Designing a minibinder against an iron chaperone from Microbacterium fandaimingii

This site mixes nonpolar side chains with charged ones along a helix and its neighboring loops. A binder has to cover the greasy parts without stranding a charge away from water or a partner.

The target is an iron chaperone from Microbacterium fandaimingii, or possibly one domain of it: MTTAETAPAGGFTDDERAAIKTRAAELRAEGKKGAKKADDLQAVIDAVAKMPPADRELAERVHSTITATAPELAPKTWYGMPAYANAEGKIVVTFKHSGKFKTRYSTIEFQDAAILDEGDIWPVSWAIPAWTPTVEATIVKAVAAAIRSS

The starting binder has 82 residues: SETIEELVEKLQANPEGDERLMQALISLMMQEAAHFGRHQKKNPKKKRKLIKEFRKILKQLSNHLTEEDQEFLMEIIEELIQ

Modelled complex:
């Protein structure tokens, strides 16, 4: 993920600076209102609404799939991206739309709290250029696995 | 869950930088600043001490952060501490 990319010669990009400012606003909002499920869900809805149309359609399907598969995960934003947290408040999975950092594809990424362990190596991030039944099935399987031991 | 000090040590040992370590450090510093702002609002001595500590940490990473990045991050951190 490139939200806080650094290099002495290049410095933060404009997109990275904007993401950091958004994260700061998220942290201040948590302090002022306390965490409320309705406010956090609305922040996800608002973030998705701001995406370019194709990314928005994909984000909506990802959101519906994750929430249907794992209703115990709480939607919230993290650096302005849809994220889904466990009961301890730890992010399990995030969705990064292609337009946020100008990549060829959107990404679903599982974080350290996701127990996807299988053998000596396992995937934690998938590129999603478009929605298909294979994408849906893969997300369902991965999300269901990610919450088994939480 | 690594501490700020542990992340700084790892970054200093890797002069080419590491995007994931830097992101983790920045995220943790912002979280700690926000926590301080919620729980220590009316302690100006502790506030000044924390600001000095965070600025010192960012300066230790001058091989990884430009002066402009350091000032940007400190503006964010100071706003969260308030």
């Amino acid at each position: 993920m490139t939200t806080a990319e650094t290099a002495p010669a290049g410095g933060f990009t404009d997109d990275e600076r904007a993401a950091i400012k958004t994260r700061a606003a998220e942290l201040r909002a948590e302090g002022k209102k306390g965490a409320k499920k309705a406010d956090d869900l609305q922040a996800v809805i608002d973030a998705v609404a701001k995406m370019p149309p194709a990314d928005r359609e994909l984000a909506e399907r990802v959101h519906s799939t994750i929430t249907a598969t794992a209703p115990e995960l709480a939607p919230k934003t993290w650096y302005g991206m849809p994220a889904y947290a466990n009961a301890e408040g730890k992010i399990v999975v995030t969705f990064k739309h292609s337009g946020k950092f100008k990549t060829r594809y959107s990404t679903i990424e599982f974080q350290d709290a996701a127990i996807l362990d299988e053998g000596d190596i396992w995937p934690v991030s998938w590129a999603i250029p478009a929605w298909t039944p294979t994408v849906e099935a893969t997300i369902v399987k991965a999300v269901a696995a990610a919450i088994r031991s939480s | 869950s690594e501490t700020i000090e542990e992340l700084v040590e790892k970054l200093q040992a890797n002069p080419e930088g590491d995007e994931r370590l830097m992101q983790a450090l920045i995220s943790l510093m912002m979280q700690e600043a926000a926590h301080f702002g919620r729980h220590q609002k009316k302690n100006p001595k502790k506030k000044r001490k924390l600001i000095k500590e965070f600025r010192k940490i960012l300066k230790q990473l001058s091989n990884h952060l430009t002066e402009e990045d350091q000032e940007f991050l400190m503006e964010i951190i100071e706003e969260l501490i308030q």

All structures and binding effects here are predicted, not measured. Every change is to the binder, and each candidate is compared with the working design, the best so far.

Does Gln23Ala+Asp69Tyr tend to improve or spoil binding? Gln23, in helix 2, grazes the target's Met1 and Tyr79. Asp69, in helix 4, rests against the target's Gly11 and Phe12, hydrogen-bonds to the Phe12 backbone and forms a salt bridge with Arg17. The pair is predicted to spoil binding badly, leaving no reliable binding geometry. Losing the salt bridge is a plausible cause, though neither change is isolated.

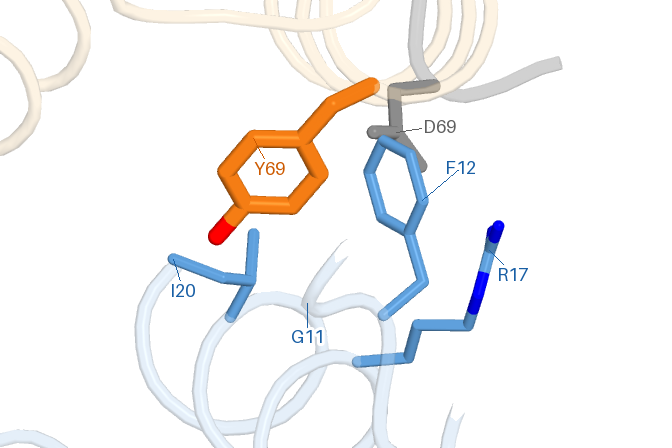
Asp69Tyr near the target's Gly11, Phe12, Arg17 and Ile20, with the old side chain gray, the new one orange and target residues blue. Only one of the repeated predictions is pictured each time, with dashes for its possible hydrogen bonds; some don't hold up in repeat predictions, and the text doesn't count them.

Does Asp69Glu, at that same contact with the target's Phe12 and Arg17, outperform the working design? No, it is predicted to underperform, and its placement is uncertain. Glutamate keeps the charge but is one carbon longer, so reach probably matters too.

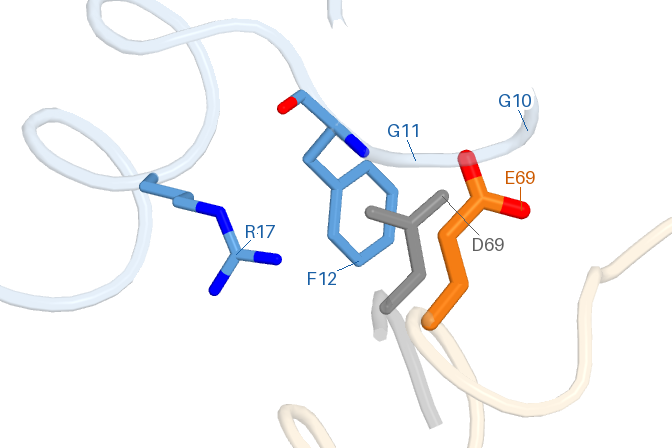
Asp69Glu near the target's Gly10, Gly11, Phe12 and Arg17.

Does Met30Arg+Arg38Lys weaken binding? In helix 2, Met30 lies against the target's Ile20, Arg23, Ala24 and Leu27, while Arg38 meets its Gly31. Yes, predicted binding falls sharply, and no dependable complex emerges. A positive charge on a largely nonpolar patch, beside a target arginine, is the likelier culprit.

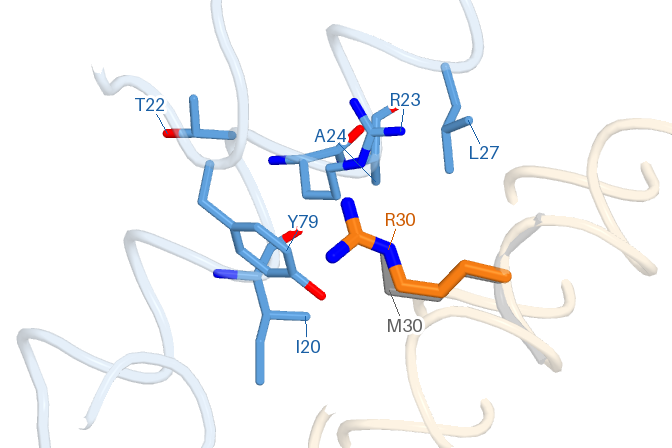
Met30Arg, overlaid on the earlier design's pose, near the target's Ile20, Arg23, Ala24 and Leu27.

Is Ile76Ala+Gln82Asp worth making? Ile76, in helix 4, brushes the target's Ile20, Lys21 and Ala24, and the terminal Gln82 has no lasting contact. Probably not; binding is predicted to fall steeply, with no settled pose. Such light contacts do not explain the loss.

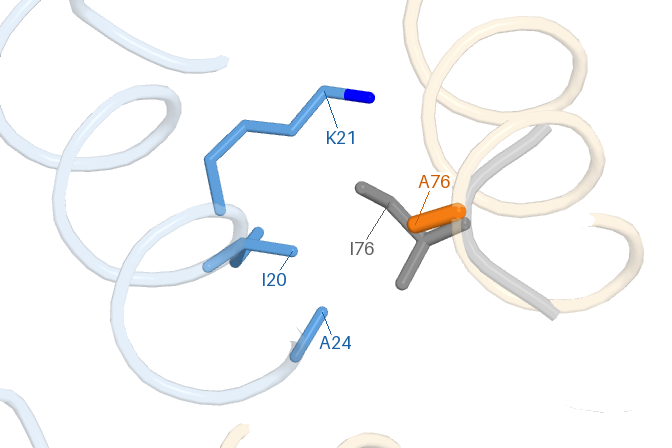
Ile76Ala near the target's Ile20, Lys21 and Ala24.

Which direction does binding move with Leu65Ser+Ile76Glu? Leu65, in a loop, leans on the target's Phe12, and Ile76 skims its helix. Far downward, in the prediction, and the binder cannot be placed reliably. Both changes put polar groups near nonpolar surface, so either could contribute.

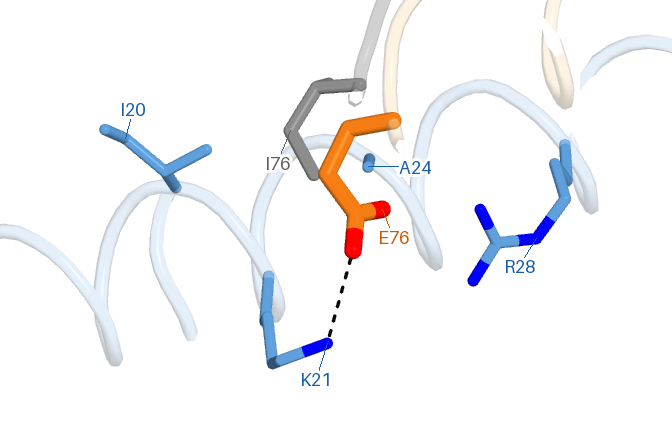
Ile76Glu near the target's Ile20, Lys21, Ala24 and Arg28.

Is Leu73Phe harmful or helpful? Leu73, in helix 4, touches the target's Phe12 and Ile20. Neither, the prediction suggests, so the starting binder stays. The ring keeps Ile20 but loses Phe12, while the binder's Ile76 settles against Ile20 and its His64 makes a backbone hydrogen bond with the target's Gly11. These shifts may cancel.

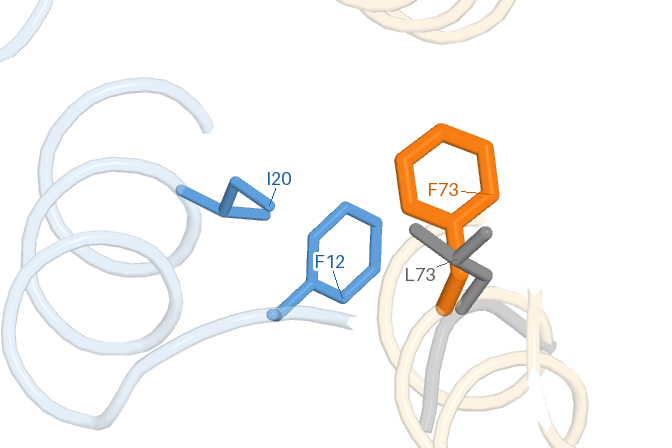
Leu73Phe near the target's Phe12 and Ile20.

Does Glu19Lys+Leu80Phe tend to improve or spoil binding? Glu19, in helix 2, grazes the target's Met1 and Thr2; Leu80, in helix 4, covers its Ala24 and Leu27. The pair is predicted to improve binding greatly and becomes the working design. Lys19 forms a salt bridge with the target's Glu16, and Phe80 extends the old contact to Arg28. Charge pairing and broader coverage could both help. Helix 2 also rearranges its contacts: Arg20 and Gln23 engage the target's Glu109 and Tyr79 respectively, while Ser27, Met30 and Ala34 each give up some earlier contact.

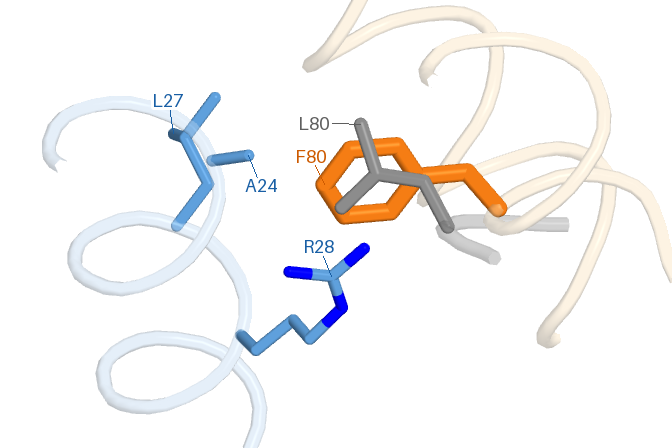
Leu80Phe near the target's Ala24, Leu27 and Arg28.

Does Arg20Met+Phe80Val outperform the working design? Arg20, in helix 2, lies along the target's Glu109 and hydrogen-bonds to its Phe110 backbone; Phe80 spans its Ala24, Leu27 and Arg28. No, it is predicted to do far worse, without a trustworthy pose. Methionine cannot supply arginine's hydrogen bond, and valine covers much less surface, so both are suspects.

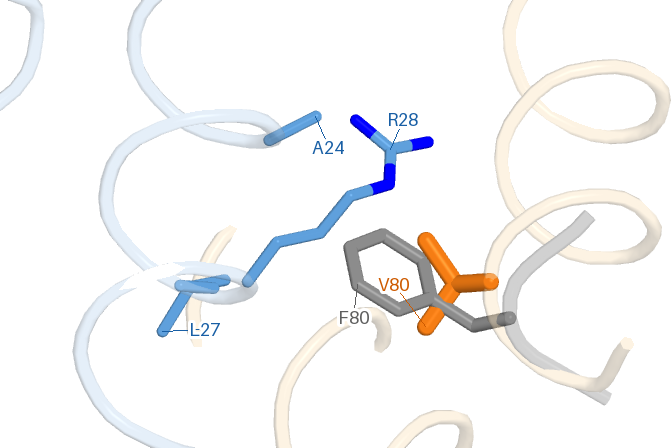
Phe80Val, overlaid on the earlier design's pose, near the target's Ala24, Leu27 and Arg28.

Does Ser1Gln+Phe80Val weaken binding? The terminal Ser1 only brushes the target's Lys90, while Phe80 sits against its helix. Yes, severely, in the prediction, and again no clear pose forms. With Phe80Val common to both candidates, lost bulk at position 80 is the simplest explanation.

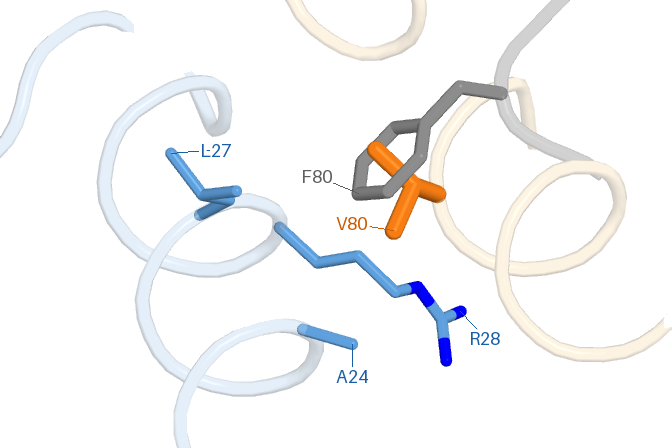
Phe80Val near the target's Ala24, Leu27 and Arg28.

Is Ser27Asp worth making? Ser27, in helix 2, hydrogen-bonds to the target's Arg23, nestles against Trp78 and Tyr79, and has a backbone hydrogen bond with Tyr79. Probably not; binding is expected to fall. Yet Asp27 keeps the aromatic contacts, forms a salt bridge with Arg23 and hydrogen-bonds to Trp78. Stripping water from a charged group may cost more than these bonds repay.

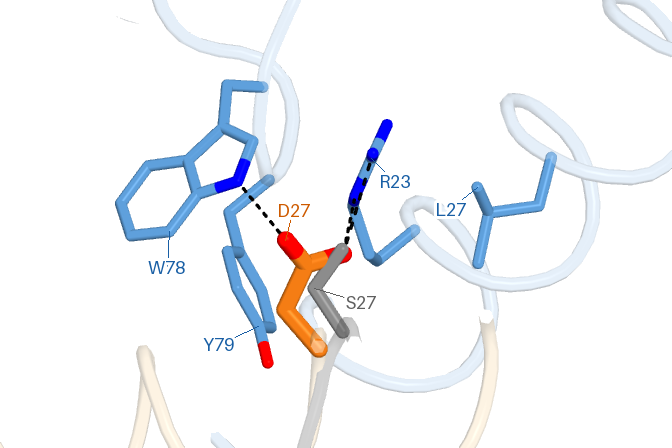
Ser27Asp near the target's Arg23, Leu27, Trp78 and Tyr79.

Which direction does binding move with Ile26Val+Glu68Asp? Ile26, in helix 2, touches the target's Ile20, and Glu68, in helix 4, grazes its Arg17. Nowhere; the prediction stays about flat, and the pair is set aside. Both shorter side chains keep their chemistry and contacts, which probably explains the tolerance.

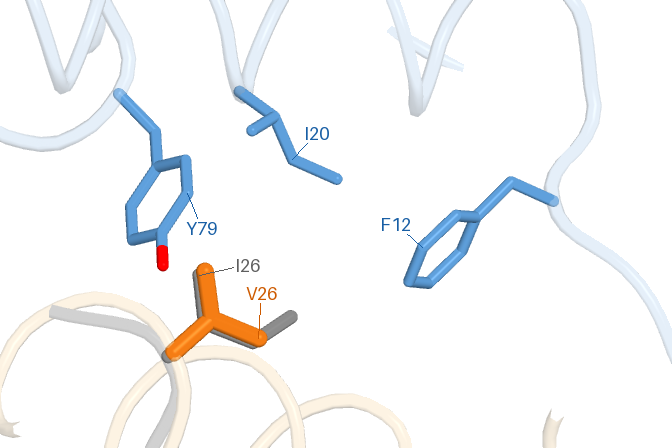
Ile26Val near the target's Phe12, Ile20 and Tyr79.

Is Leu65Ile, at the loop contact with the target's Phe12, harmful or helpful? Neither, by the prediction, and leucine stays. Isoleucine still meets the ring, suggesting that nonpolar character matters more than branching.

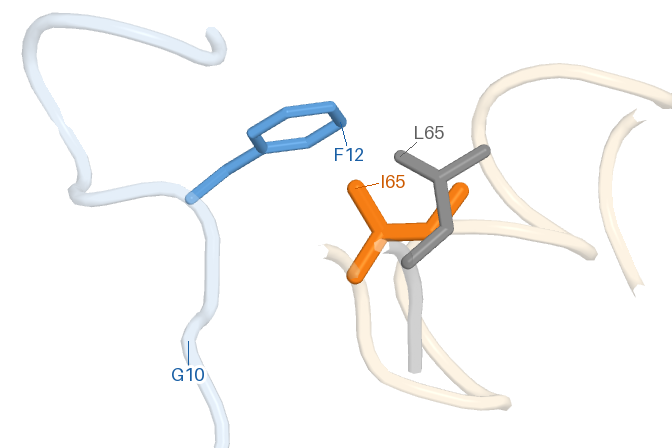
Leu65Ile near the target's Gly10 and Phe12.

Does Arg20Lys+Ile76Trp tend to improve or spoil binding? Arg20 engages the target's Glu109 and Phe110 backbone, and Ile76 lightly touches its Ile20, Lys21 and Ala24. The pair is predicted to spoil binding badly. Lys20 gains a salt bridge with Glu109 but loses the backbone hydrogen bond, while Trp76 presses against Lys21 and Ala24. The missing bond or crowding by tryptophan could be responsible.

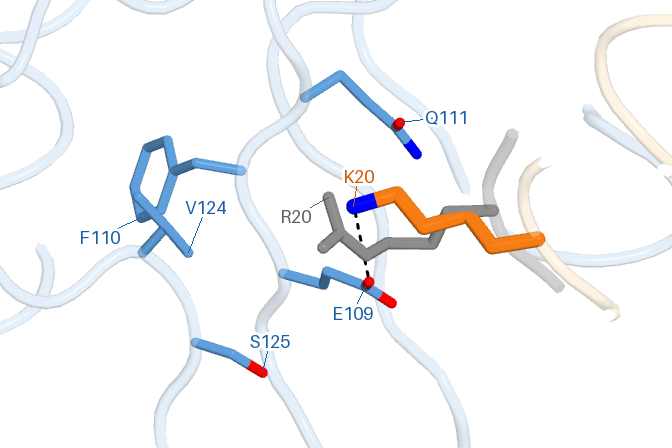
Arg20Lys near the target's Glu109, Phe110, Val124 and Ser125.

Does Glu2Met+Met30Leu outperform the working design? Glu2, in the opening loop, sits against the target's similarly charged Asp112, and Met30 covers its Ala24 and Leu27. No, it is predicted to underperform. Met2 removes the repulsion and makes a backbone hydrogen bond with Asp112, and Leu30 keeps methionine's partners. The contacts leave this decline unexplained.

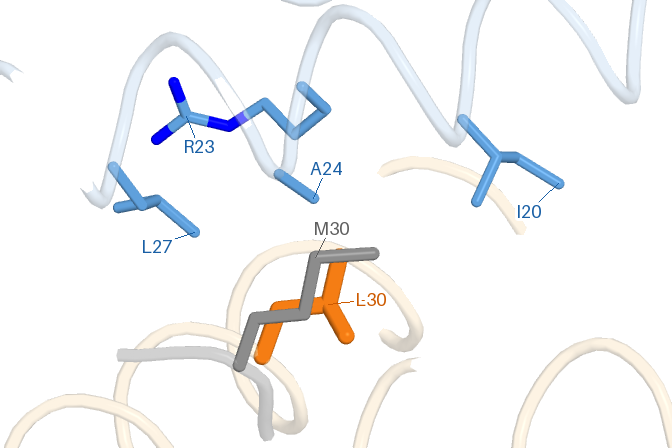
Met30Leu near the target's Ile20, Arg23, Ala24 and Leu27.

Does Leu65Met, replacing the leucine beside the target's Phe12, weaken binding? No, predicted binding looks unaffected, and the change is not kept. Met65 holds Phe12 and adds a backbone hydrogen bond with the target's Gly10, but the binder's Phe72 loses its contact with Phe12, perhaps an even trade.

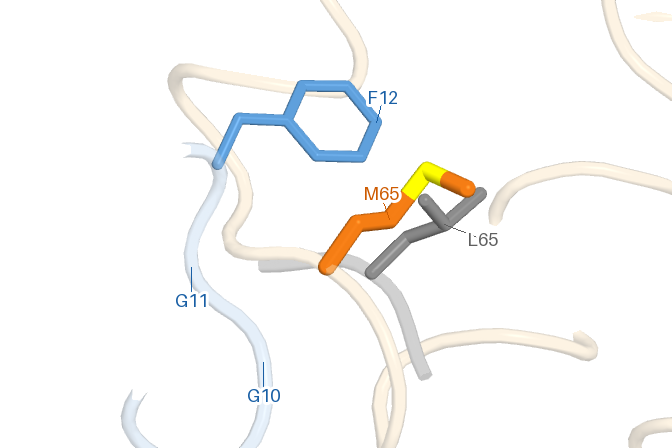
Leu65Met near the target's Gly10, Gly11 and Phe12.

Is Glu79Phe worth making? Glu79, in helix 4, forms a salt bridge with the target's Arg28. Probably not; binding is predicted to drop. Phe79 only skims the arginine, apparently too little to replace the charge pair.

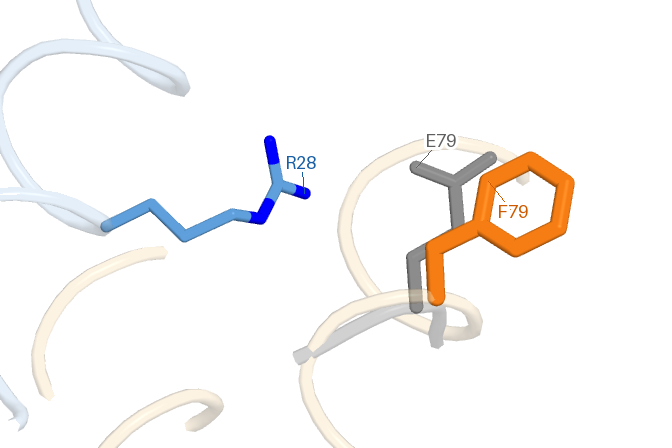
Glu79Phe near the target's Arg28.

Which direction does binding move with Ile76Ser, which replaces the light contact with the target's Ile20, Lys21 and Ala24? Nowhere much, in the prediction, so isoleucine stays. Ser76 just grazes Ile20, and the binder's Arg20 no longer rests against the target's Glu109. Isoleucine seems dispensable in this design, which cautions against blaming its removal alone for the earlier losses.

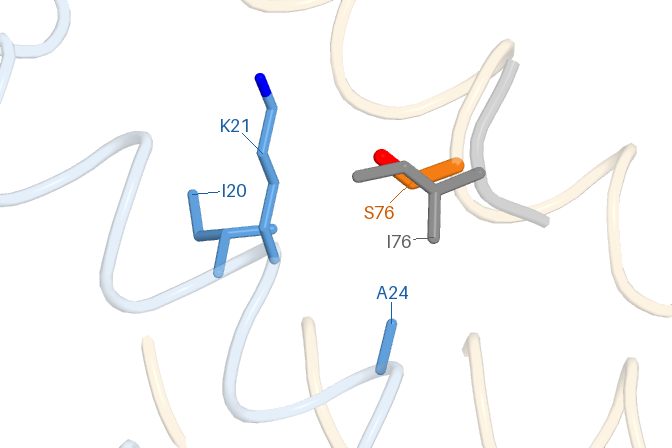
Ile76Ser near the target's Ile20, Lys21 and Ala24.

Is Gln23Phe harmful or helpful? Gln23 now lies against the target's Tyr79 and shares a backbone hydrogen bond with it. Helpful, according to the prediction, and it joins the working design. Phe23 keeps both interactions and reaches the target's Glu16, while the binder's Glu2 gains a backbone hydrogen bond with the target's Asp112. The ring probably buries more surface beside the tyrosine.

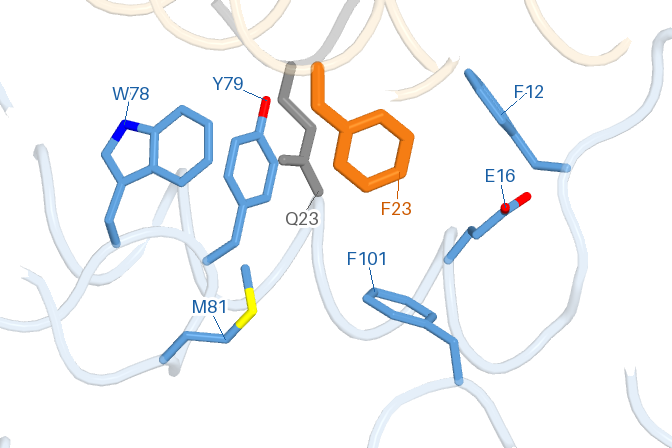
Gln23Phe near the target's Phe12, Glu16, Trp78, Tyr79 and Phe101.

Does Ser27Arg+Leu73Glu tend to improve or spoil binding? Ser27 fits among the target's Arg23, Trp78 and Tyr79, and Leu73 covers its Phe12 and Ile20. The pair is predicted to spoil binding badly, with no credible pose. Arginine may crowd serine's niche and repel Arg23, while glutamate brings charge to a greasy patch; either might suffice.

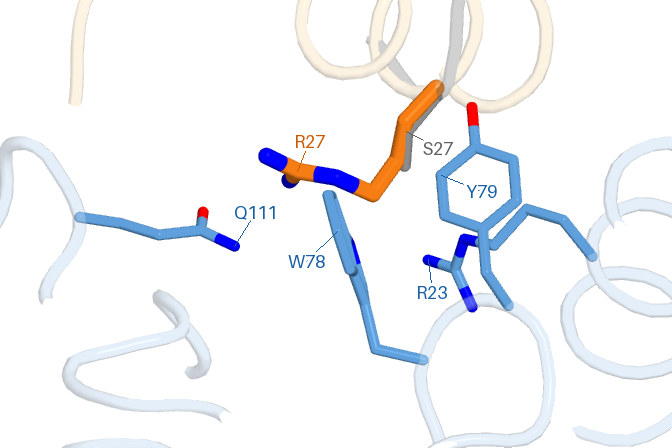
Ser27Arg, overlaid on the earlier design's pose, near the target's Arg23, Trp78 and Tyr79.

The best design overall carries Glu19Lys+Gln23Phe+Leu80Phe. It is predicted to bind far better than the starting binder, through a confidently modelled interface.

Its sequence is: SETIEELVEKLQANPEGDKRLMFALISLMMQEAAHFGRHQKKNPKKKRKLIKEFRKILKQLSNHLTEEDQEFLMEIIEEFIQ

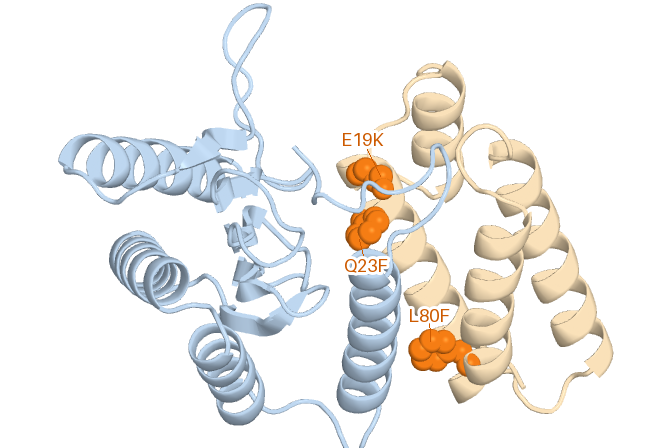
The final complex, with the target pale blue, the binder pale orange and side chains that differ from the start as orange spheres.

The predictions favor a nonpolar face built from helices 2 and 4 and the loop before helix 4. Binder positions 26, 65, 72 and 73 cover the target's Phe12 and, in most cases, Ile20, with some similar nonpolar replacements tolerated at 26, 65 and 73. Met30 and the large ring of Phe80 cover the target's Ala24 and Leu27, and Phe23 suits its Tyr79.

Around this face, the predictions favor closely matched polar partners: Asp69 for the target's Arg17 and Phe12 backbone, Glu79 for its Arg28, Lys19 for its Glu16, and a small, neutral Ser27 beside its Arg23 and Trp78. The binder's Arg20 also looks worth keeping, although it, like positions 19, 30 and 80, is never changed alone. The predictions discourage lengthening Asp69, removing the charge at 79 or adding one at 27 and, less certainly, shrinking Phe80 or placing charges on the nonpolar face.